Side-chain substitutions in a minibinder against a RimJ/RimL family N-acetyltransferase

The target is a RimJ/RimL family protein N-acetyltransferase from Pseudonocardiaceae.

Target sequence: MIVLRKVDDAAVERLLDLAVADADPADVMPPGWTADRPDEFRDFYRGFQDDAYEIVRDDRTVGMIRLTAEGETGIWVARRARGDGVGLAALRRVIEQAPRRGVTTIVADTTTGNTAALTVLRKAGATLDVDGARVLARITVPVGTVPAESPPDSPEPPPTRLDGGVGT

Starting binder: MTVLEKKLLRWTKMFLKYEGGDPDDLEELEFRFKEAVAKGKSYSELWDFLDEFASKFSPDFADQMQNQF

Predicted starting complex, target first:
């Protein structure tokens, strides 16, 4: 089961450990990062804490997905967790949370050669606009009221009580 | 600027910081990028500008930035 957990300082350390152990450096943050630059990783993800989520599978951190207030999304997944539907599951969770962030359109960019990303985006319902080697993806978030947090008689799920969903 | 244009600028500024760009380099990048946006350059043309600008610091900019999804 895939759960998104908002990144805090402890999560940054878990993501760093995961990135060092089992990720491709180029996927993790802006180009130029290597495992011997942990402070650059920390600085990067501390600047993202309002927008970033750990991807948790079976109580283990397996990657990161972001959703900014303006609707930009991006993801990386640890090598051992790839090919198991983690990316699509995480993106579907982000789409579910988008109304709470006031996000009506999710956008992402990738390349014509990134077939894994293109597959995930298509399965999530994205419209793809090709511009040369670039692919701009757009997902229209279903119009409607903010979803109920949980069934009325159960405890609230921890990550769904964010202060988003009121519009900008 | 669009959401993706803002991302490109922000991430390219981070790339330059890691590859040795100074505050003057970052200010020049931002000015010229915003100028290109105001002139109506396409997303692909903006990427071409960024790749040309950033290649002074590292030749692999475009490939590295594309792997983030």
């Amino acid at each position: 089961m895939i759960v998104l957990r908002k990144v805090d300082d402890a999560a940054v350390e878990r993501l760093l450990d995961l990135a060092v152990a089992d990720a491709d450096p180029a996927d993790v943050m802006p180009p130029g990062w290597t495992a011997d630059r942990p402070d650059e990783f920390r600085d990067f993800y501390r600047g993202f804490q309002d927008d970033a989520y750990e991807i948790v599978r079976d109580d283990r951190t397996v990657g990161m997905i972001r959703l900014t207030a303006e609707g930009e999304t991006g993801i990386w997944v640890a090598r051992r967790a790839r090919g198991d539907g983690v990316g699509l599951a995480a993106l579907r969770r982000v789409i579910e949370q988008a109304p709470r962030r006031g996000v009506t359109t999710i956008v992402a960019d990738t390349t014509t050669g990134n077939t894994a990303a293109l597959t995930v985006l298509r399965k999530a319902g994205a419209t793809l606009d090709v511009d040369g080697a670039r692919v701009l993806a757009r997902i229209t978030v279903p119009v409607g009221t903010v979803p109920a947090e949980s069934p009325p008689d159960s405890p609230e799920p921890p990550p769904t009580r964010l202060d988003g969903g009121v519009g900008t | 600027m669009t959401v993706l244009e803002k991302k490109l600028l922000r991430w390219t500024k981070m790339f330059l910081k890691y590859e040795g760009g100074d505050p003057d380099d970052l200010e020049e990048l931002e000015f010229r990028f915003k100028e290109a946006v105001a002139k109506g350059k396409s997303y692909s043309e903006l990427w071409d500008f960024l790749d040309e600008f950033a290649s002074k610091f590292s030749p692999d900019f475009a490939d590295q930035m594309q792997n983030q999804f």

Every structure and every effect on binding described here comes from computation, not from an experiment.

1. With Y43D and W47F in the binder's third helix, the modelled interface deteriorates sharply. Y43 hydrogen-bonds to target D109 and lies against target R134 and L136, whereas aspartate only grazes target D131. F47 also loses most of tryptophan's contact with target R134. Lost packing and a new negative charge among acidic residues are plausible causes.

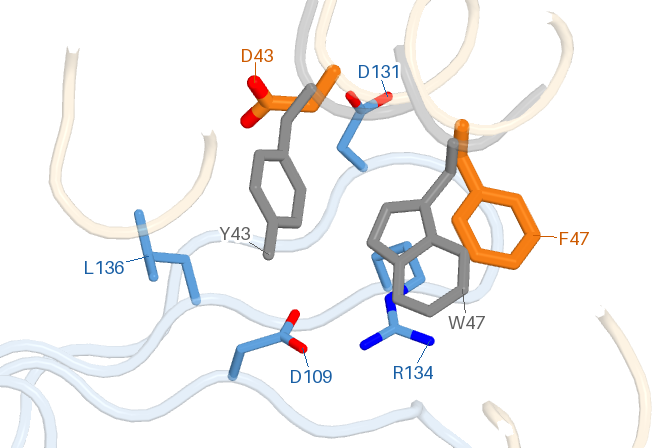
Y43D and W47F near target D109, D131, R134 and L136, with old side chains gray, new ones orange and target residues blue. Here and below, any dashes link polar atoms that lie close in one sampled model; the text follows the consensus of the predictions, so the two can differ.

2. The pair L4A and Y18R, in helix 1, is predicted to diminish binding. Alanine gives up most of leucine's packing against target V107, A108, D109 and L136. R18 forms a salt bridge with target E40, but also sits near the positive target R37, which may offset that gain.

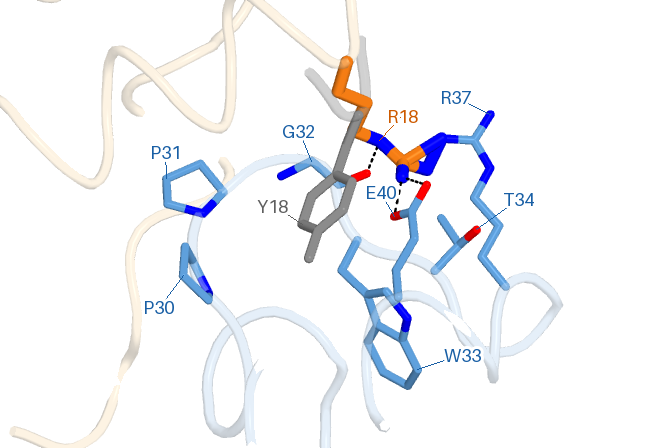
Y18R with target G32, R37, E40 and their neighbors.

3. A variant carrying K6I and E19D in helix 1 is inferior by the score. Isoleucine cannot replace lysine's salt bridge to target E70 and finds no lasting contact. Binder position 19 hardly reaches the target in either form, so the missing charge pair is the likelier cause.

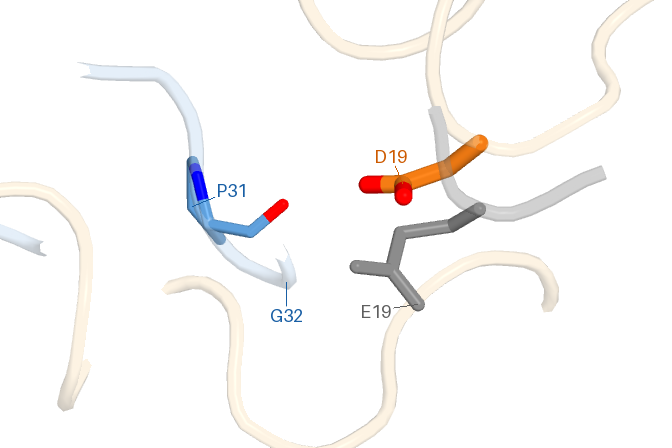
E19D beside target P31 and G32.

4. Combining V3T in helix 1 with Q64F in helix 4 makes the modelled interaction much weaker. In the parent, V3 rests against target E70, E72 and V107, while Q64 only brushes target A26, P31 and G32. The variant cannot be placed reliably, so its contacts offer no explanation.

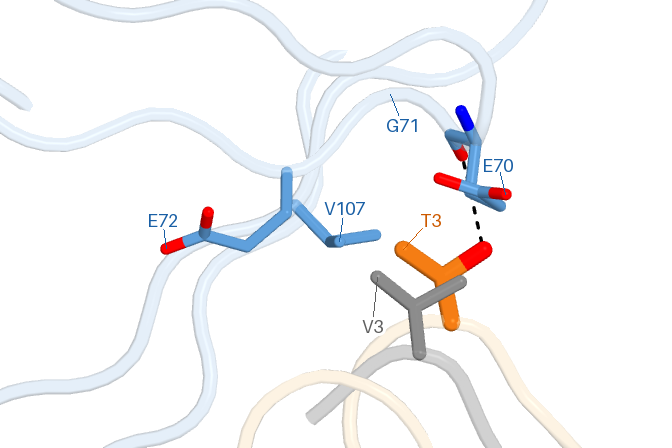
V3T with target E70, G71, E72 and V107.

5. With E19N in helix 1 and Q66N in helix 4, the modelled interface improves. N66 preserves glutamine's packing against target T111 and adds a hydrogen bond to target R134, suggesting that the shorter amide is better placed. N19 remains marginal near target G32, though removing a charge could also contribute. This variant becomes the parent.

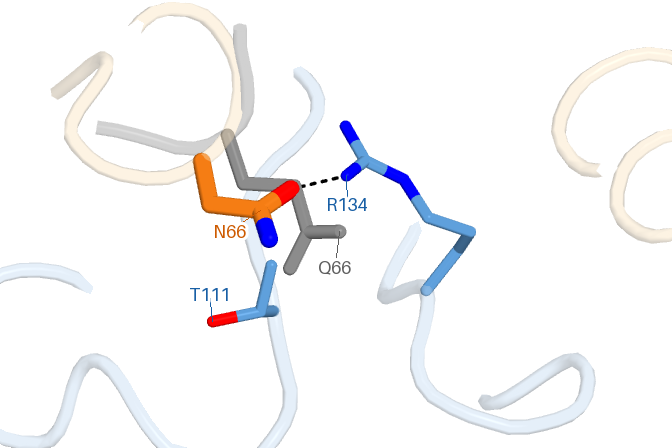
Q66N with target T111 and R134.

6. F15R in helix 1 and D63E in helix 4 leave predicted binding about the same. Where F15 lies against target P31, arginine hydrogen-bonds to the backbone of target P31 and G32 and pairs with target E40. Losses in helix 4 may cancel these gains: E63 has no stable contact, and binder N66 and N67 no longer pack against target T111 and A26. The parent is kept.

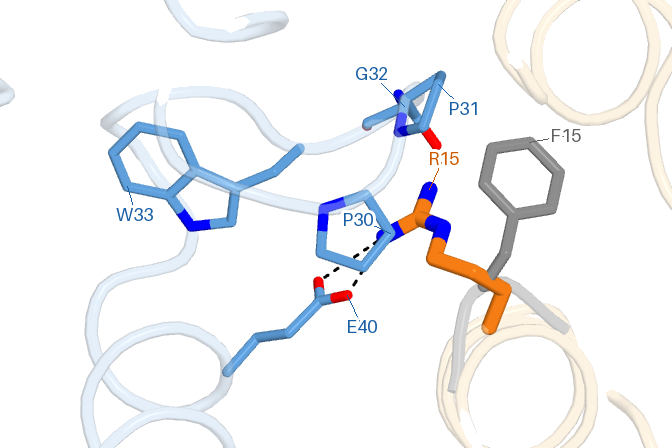
F15R with target P30, P31, G32, W33 and E40.

7. The combination of W11F, Y43K and W47F is far inferior by the score. Both phenylalanines retain the tryptophans' partners, F11 in helix 1 meeting target M29, P31 and R66, and F47 meeting target R134. K43 gains a salt bridge to target D129 but abandons tyrosine's contacts with target D109 and R134, apparently a poor exchange.

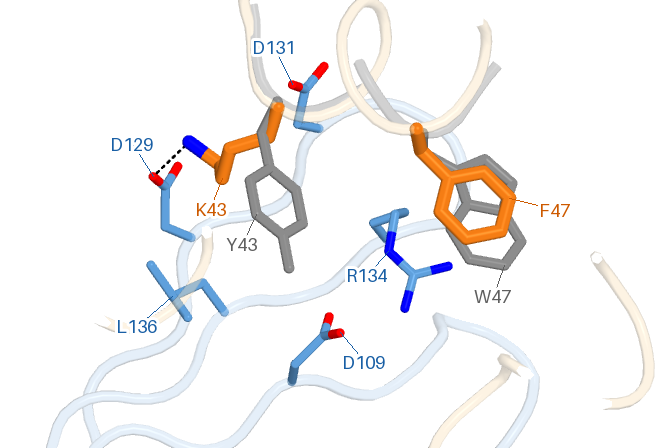
Y43K and W47F with target D109, D129, D131, R134 and L136.

8. L4K and M14F, both in helix 1, are predicted to diminish binding greatly. The parent's L4 occupies the patch around target V107 and L136, and its M14 touches target F44. No dependable arrangement emerges for the variant, so the cost of putting a charge on that largely nonpolar patch remains a conjecture.

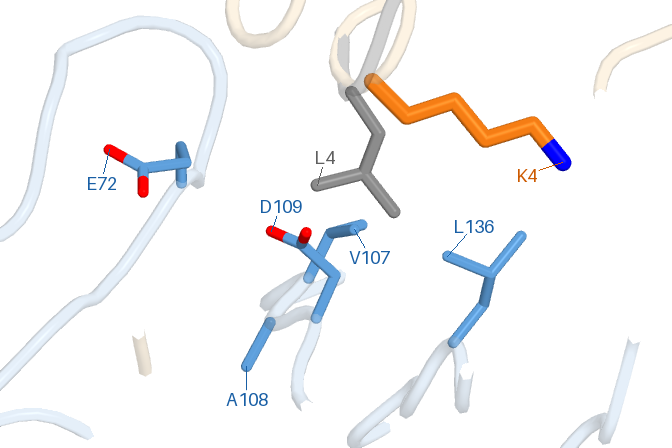
L4K with target E72, V107, A108, D109 and L136.

9. The modelled interaction gets stronger with Y18F, Y43F and W47F. F18 keeps tyrosine's contacts with target P30 and E40, adding packing against target G32 and a backbone hydrogen bond to target R37. F43 loses the hydrogen bond to target D109 but preserves the ring's packing, and its backbone bonds to target D131. F47 still meets target R134. The rings seem to matter more than the hydroxyls, and all three substitutions pass into the parent.

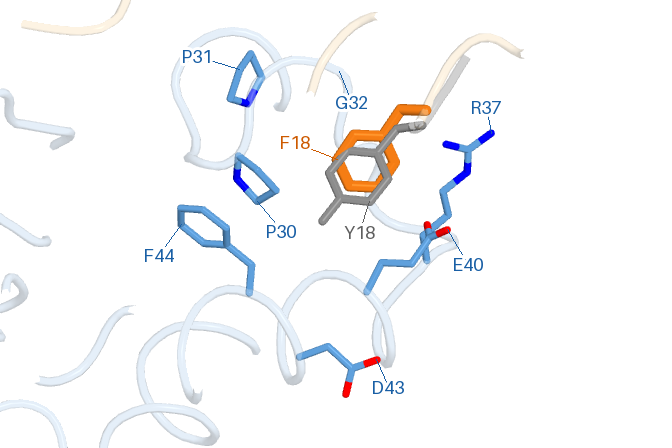
Y18F with target P30, G32, R37, E40 and nearby residues.

10. After F43N and N67M, the modelled interface deteriorates severely. N43 keeps the backbone bond to target D131 but none of the ring's packing against target D109, R134 and L136, the probable main loss. In helix 4, M67 retains asparagine's contact with target A26 while losing target D27.

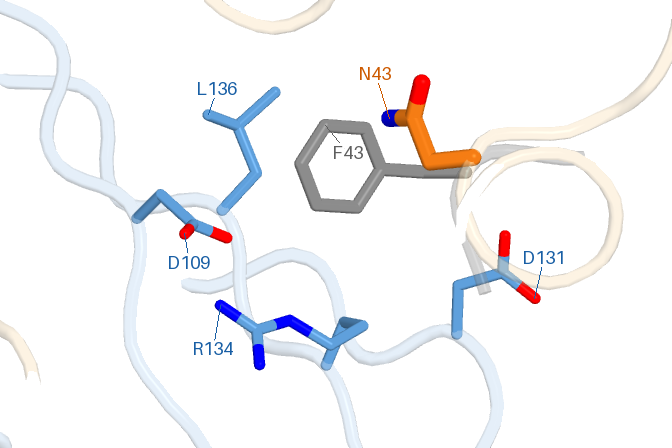
F43N with target D109, D131, R134 and L136.

11. F43L together with F47K is far inferior by the score. Although hydrophobic, leucine holds none of phenylalanine's contacts, suggesting that this site needs a ring's reach and flat face. K47 gains a salt bridge to target D109, but places a positive charge against target R134, where F47 is neutral.

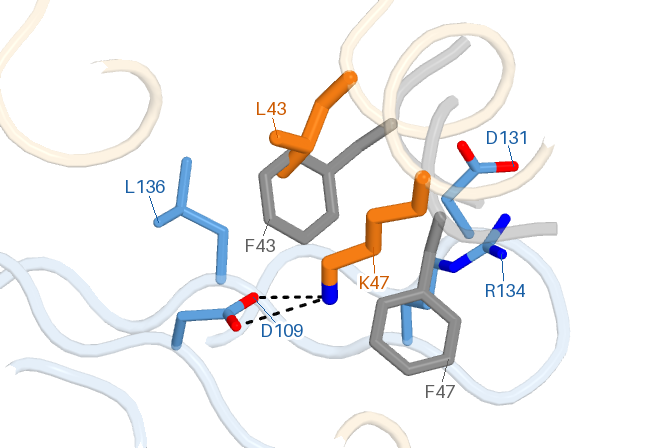
F43L and F47K with target D109, D131, R134 and L136.

12. With K7Y, F18I and F69H, the modelled interaction gets much weaker. The parent's terminal F69 nestles among target I75, A108, A117 and L121, while the more polar histidine only skims target I75 and N114. In helix 1, Y7 trades lysine's salt bridge to target D109 for contacts with target F48 and R66, and I18 loses target R37 and E40. The binder also shifts, making blame hard to assign.

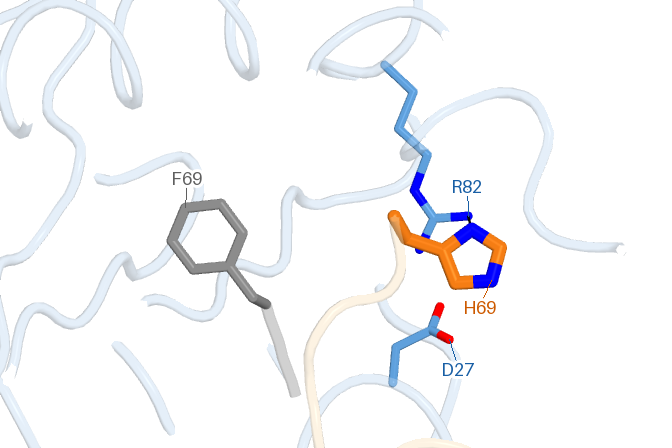
F69H with target D27 and R82, the parent superimposed on the variant's pose.

13. A large drop in binding is predicted for F43G with M65L. Glycine has no side chain to cover target D109, R134 and L136, and neighboring binder S42 and S44 lose contacts with target D131. In helix 4, L65 keeps methionine's contact with target P31 and adds target R134, apparently too little to compensate.

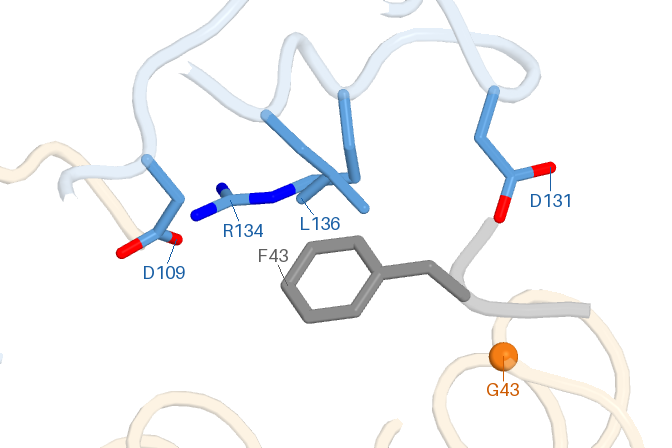
F43G with target D109, D131, R134 and L136.

14. The modelled interface deteriorates greatly with K7H and F43R. H7 hydrogen-bonds to target E72 but lacks lysine's salt bridge to target D109. R43 pairs with target D129 and still touches target L136, yet leaves target D109 and R134. As with lysine at this position, a new salt bridge seems no substitute for the ring.

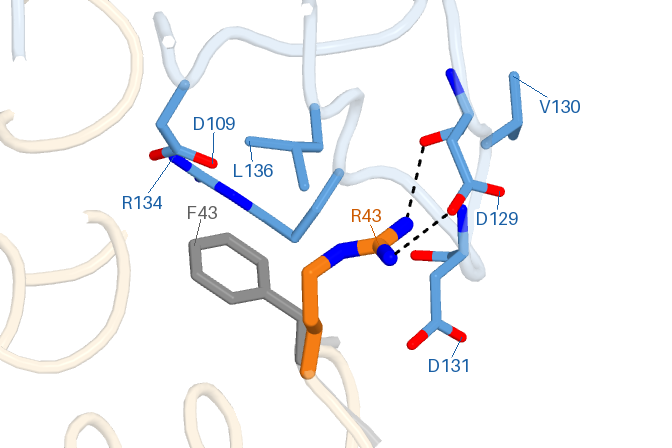
F43R with target D109, D129, D131, R134 and L136.

15. K7H paired with N19L is far inferior by the score. Histidine hydrogen-bonds to target R66 and E72, but the bridge to target D109 disappears, the binder shifts, and its K6 loses target E70. L19, like asparagine, scarcely meets the target, which points toward the loss of K7 without isolating it.

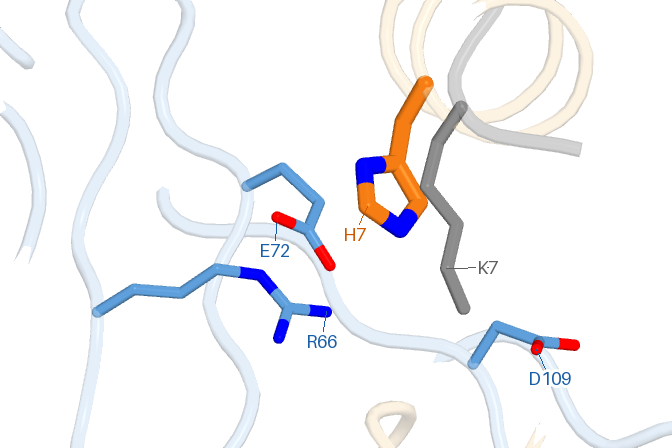
K7H with target R66, E72 and D109.

16. L4F and F43H make the modelled interaction much weaker. F4 touches the same residues as leucine. H43 retains target D131, R134 and L136, and exchanges packing against target D109 for a hydrogen bond. These contacts do not explain so large a loss, though extra bulk at binder position 4 or polarity at 43 might.

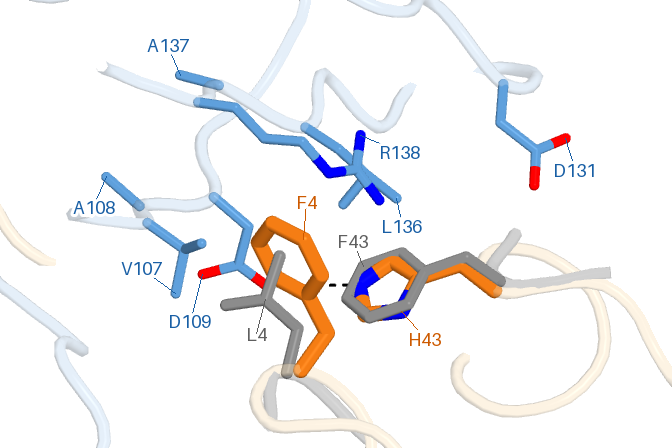
L4F and F43H with target V107, A108, D109, D131 and L136.

17. W11D with E45Q is predicted to boost binding. Tryptophan contacts target P30, P31, F44 and R66, of which aspartate keeps only P31. Binder position 45, in helix 3, has no steady contact in either form. Elsewhere, binder R10 gains a salt bridge to target E72, despite nearing target R66, and binder F18 settles against target R37. Removing the bulky ring may let helix 1 sit better, but the direct contacts do not explain the gain. Both substitutions join the parent.

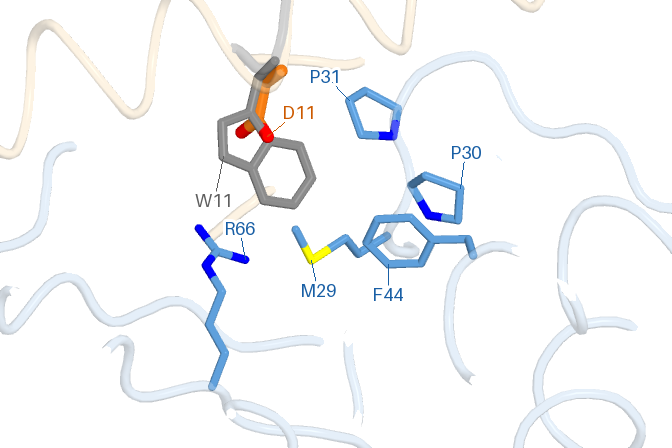
W11D with target M29, P30, P31, F44 and R66.

18. With L4M, K6Q and F15Q, the modelled interface deteriorates sharply. M4 loses leucine's contact with target L136, neutral Q6 forfeits the salt bridge to target E70, and Q15 only grazes target G32, where phenylalanine packs. These losses along helix 1 may add up.

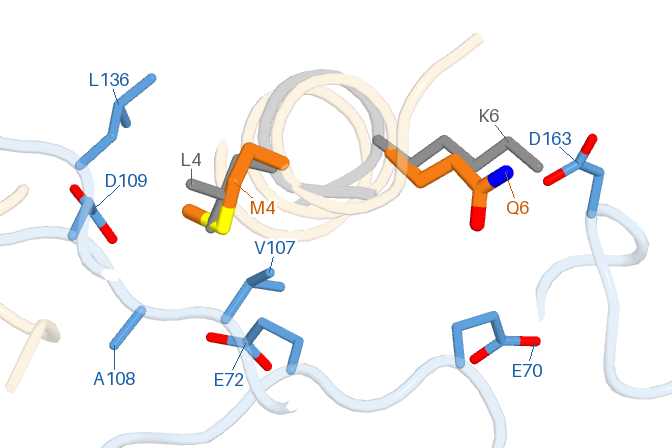
L4M and K6Q with target E70, V107, D109, L136 and D163.

19. The set R10W, F47W and F69Q is far inferior by the score. It removes the arginine that pairs with target E72, enlarges the ring beside target R134, and puts a polar amide in place of the ring against target I75, A117 and L121. The variant's placement is too uncertain to show which change matters most.

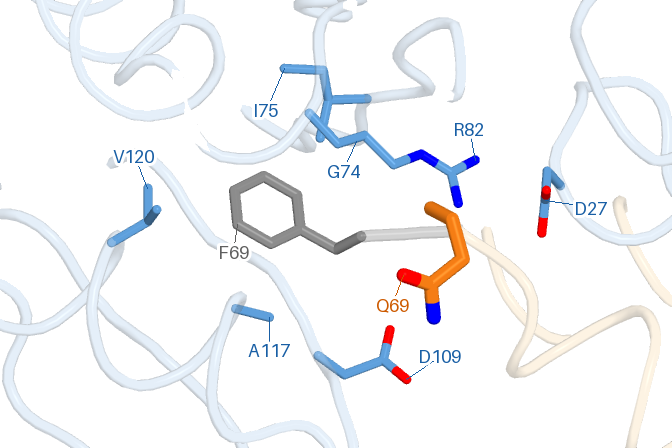
F69Q with target G74, I75, A117 and V120, the variant superimposed on the parent's pose.

The best design is variant 17, which carries W11D, Y18F, E19N, Y43F, E45Q, W47F and Q66N. It is far superior to the starting binder by the score, and its interface is predicted with confidence.

Final binder: MTVLEKKLLRDTKMFLKFNGGDPDDLEELEFRFKEAVAKGKSFSQLFDFLDEFASKFSPDFADQMNNQF

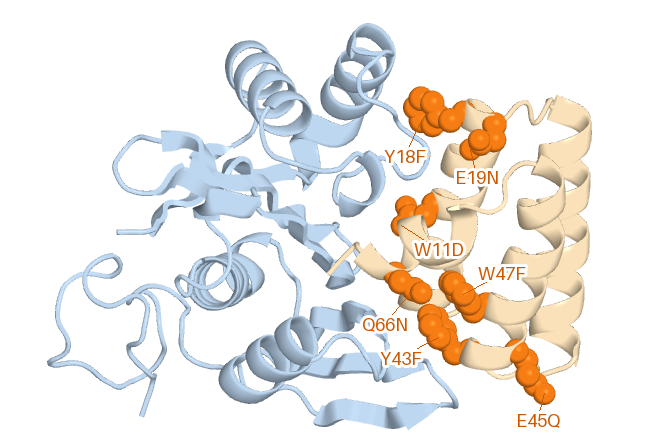
The whole final complex, with the target pale blue, the binder pale orange and side chains that differ from the start as orange spheres.

The predictions favor a binder with well-fitted hydrophobic anchors: phenylalanine at 43 against target D109, R134 and L136, leucine at 4 against target V107 and L136, and phenylalanine at 69 among target I75, A117 and L121. Phenylalanine also suits binder position 18, along target P30, G32 and R37, and position 47, beside target R134. Around these anchors, the favored design pairs binder K6, K7 and R10 with target E70, D109 and E72, respectively, and hydrogen-bonds binder N66 to target R134. Binder position 11 needs no large ring.

The predictions argue against charged, polar or nonaromatic replacements for binder F43, polar replacements for F69, changes to L4, and loss of the lysines at 6 and 7. Because every substitution is tested alongside others, each of these preferences is an inference, best supported at binder position 43.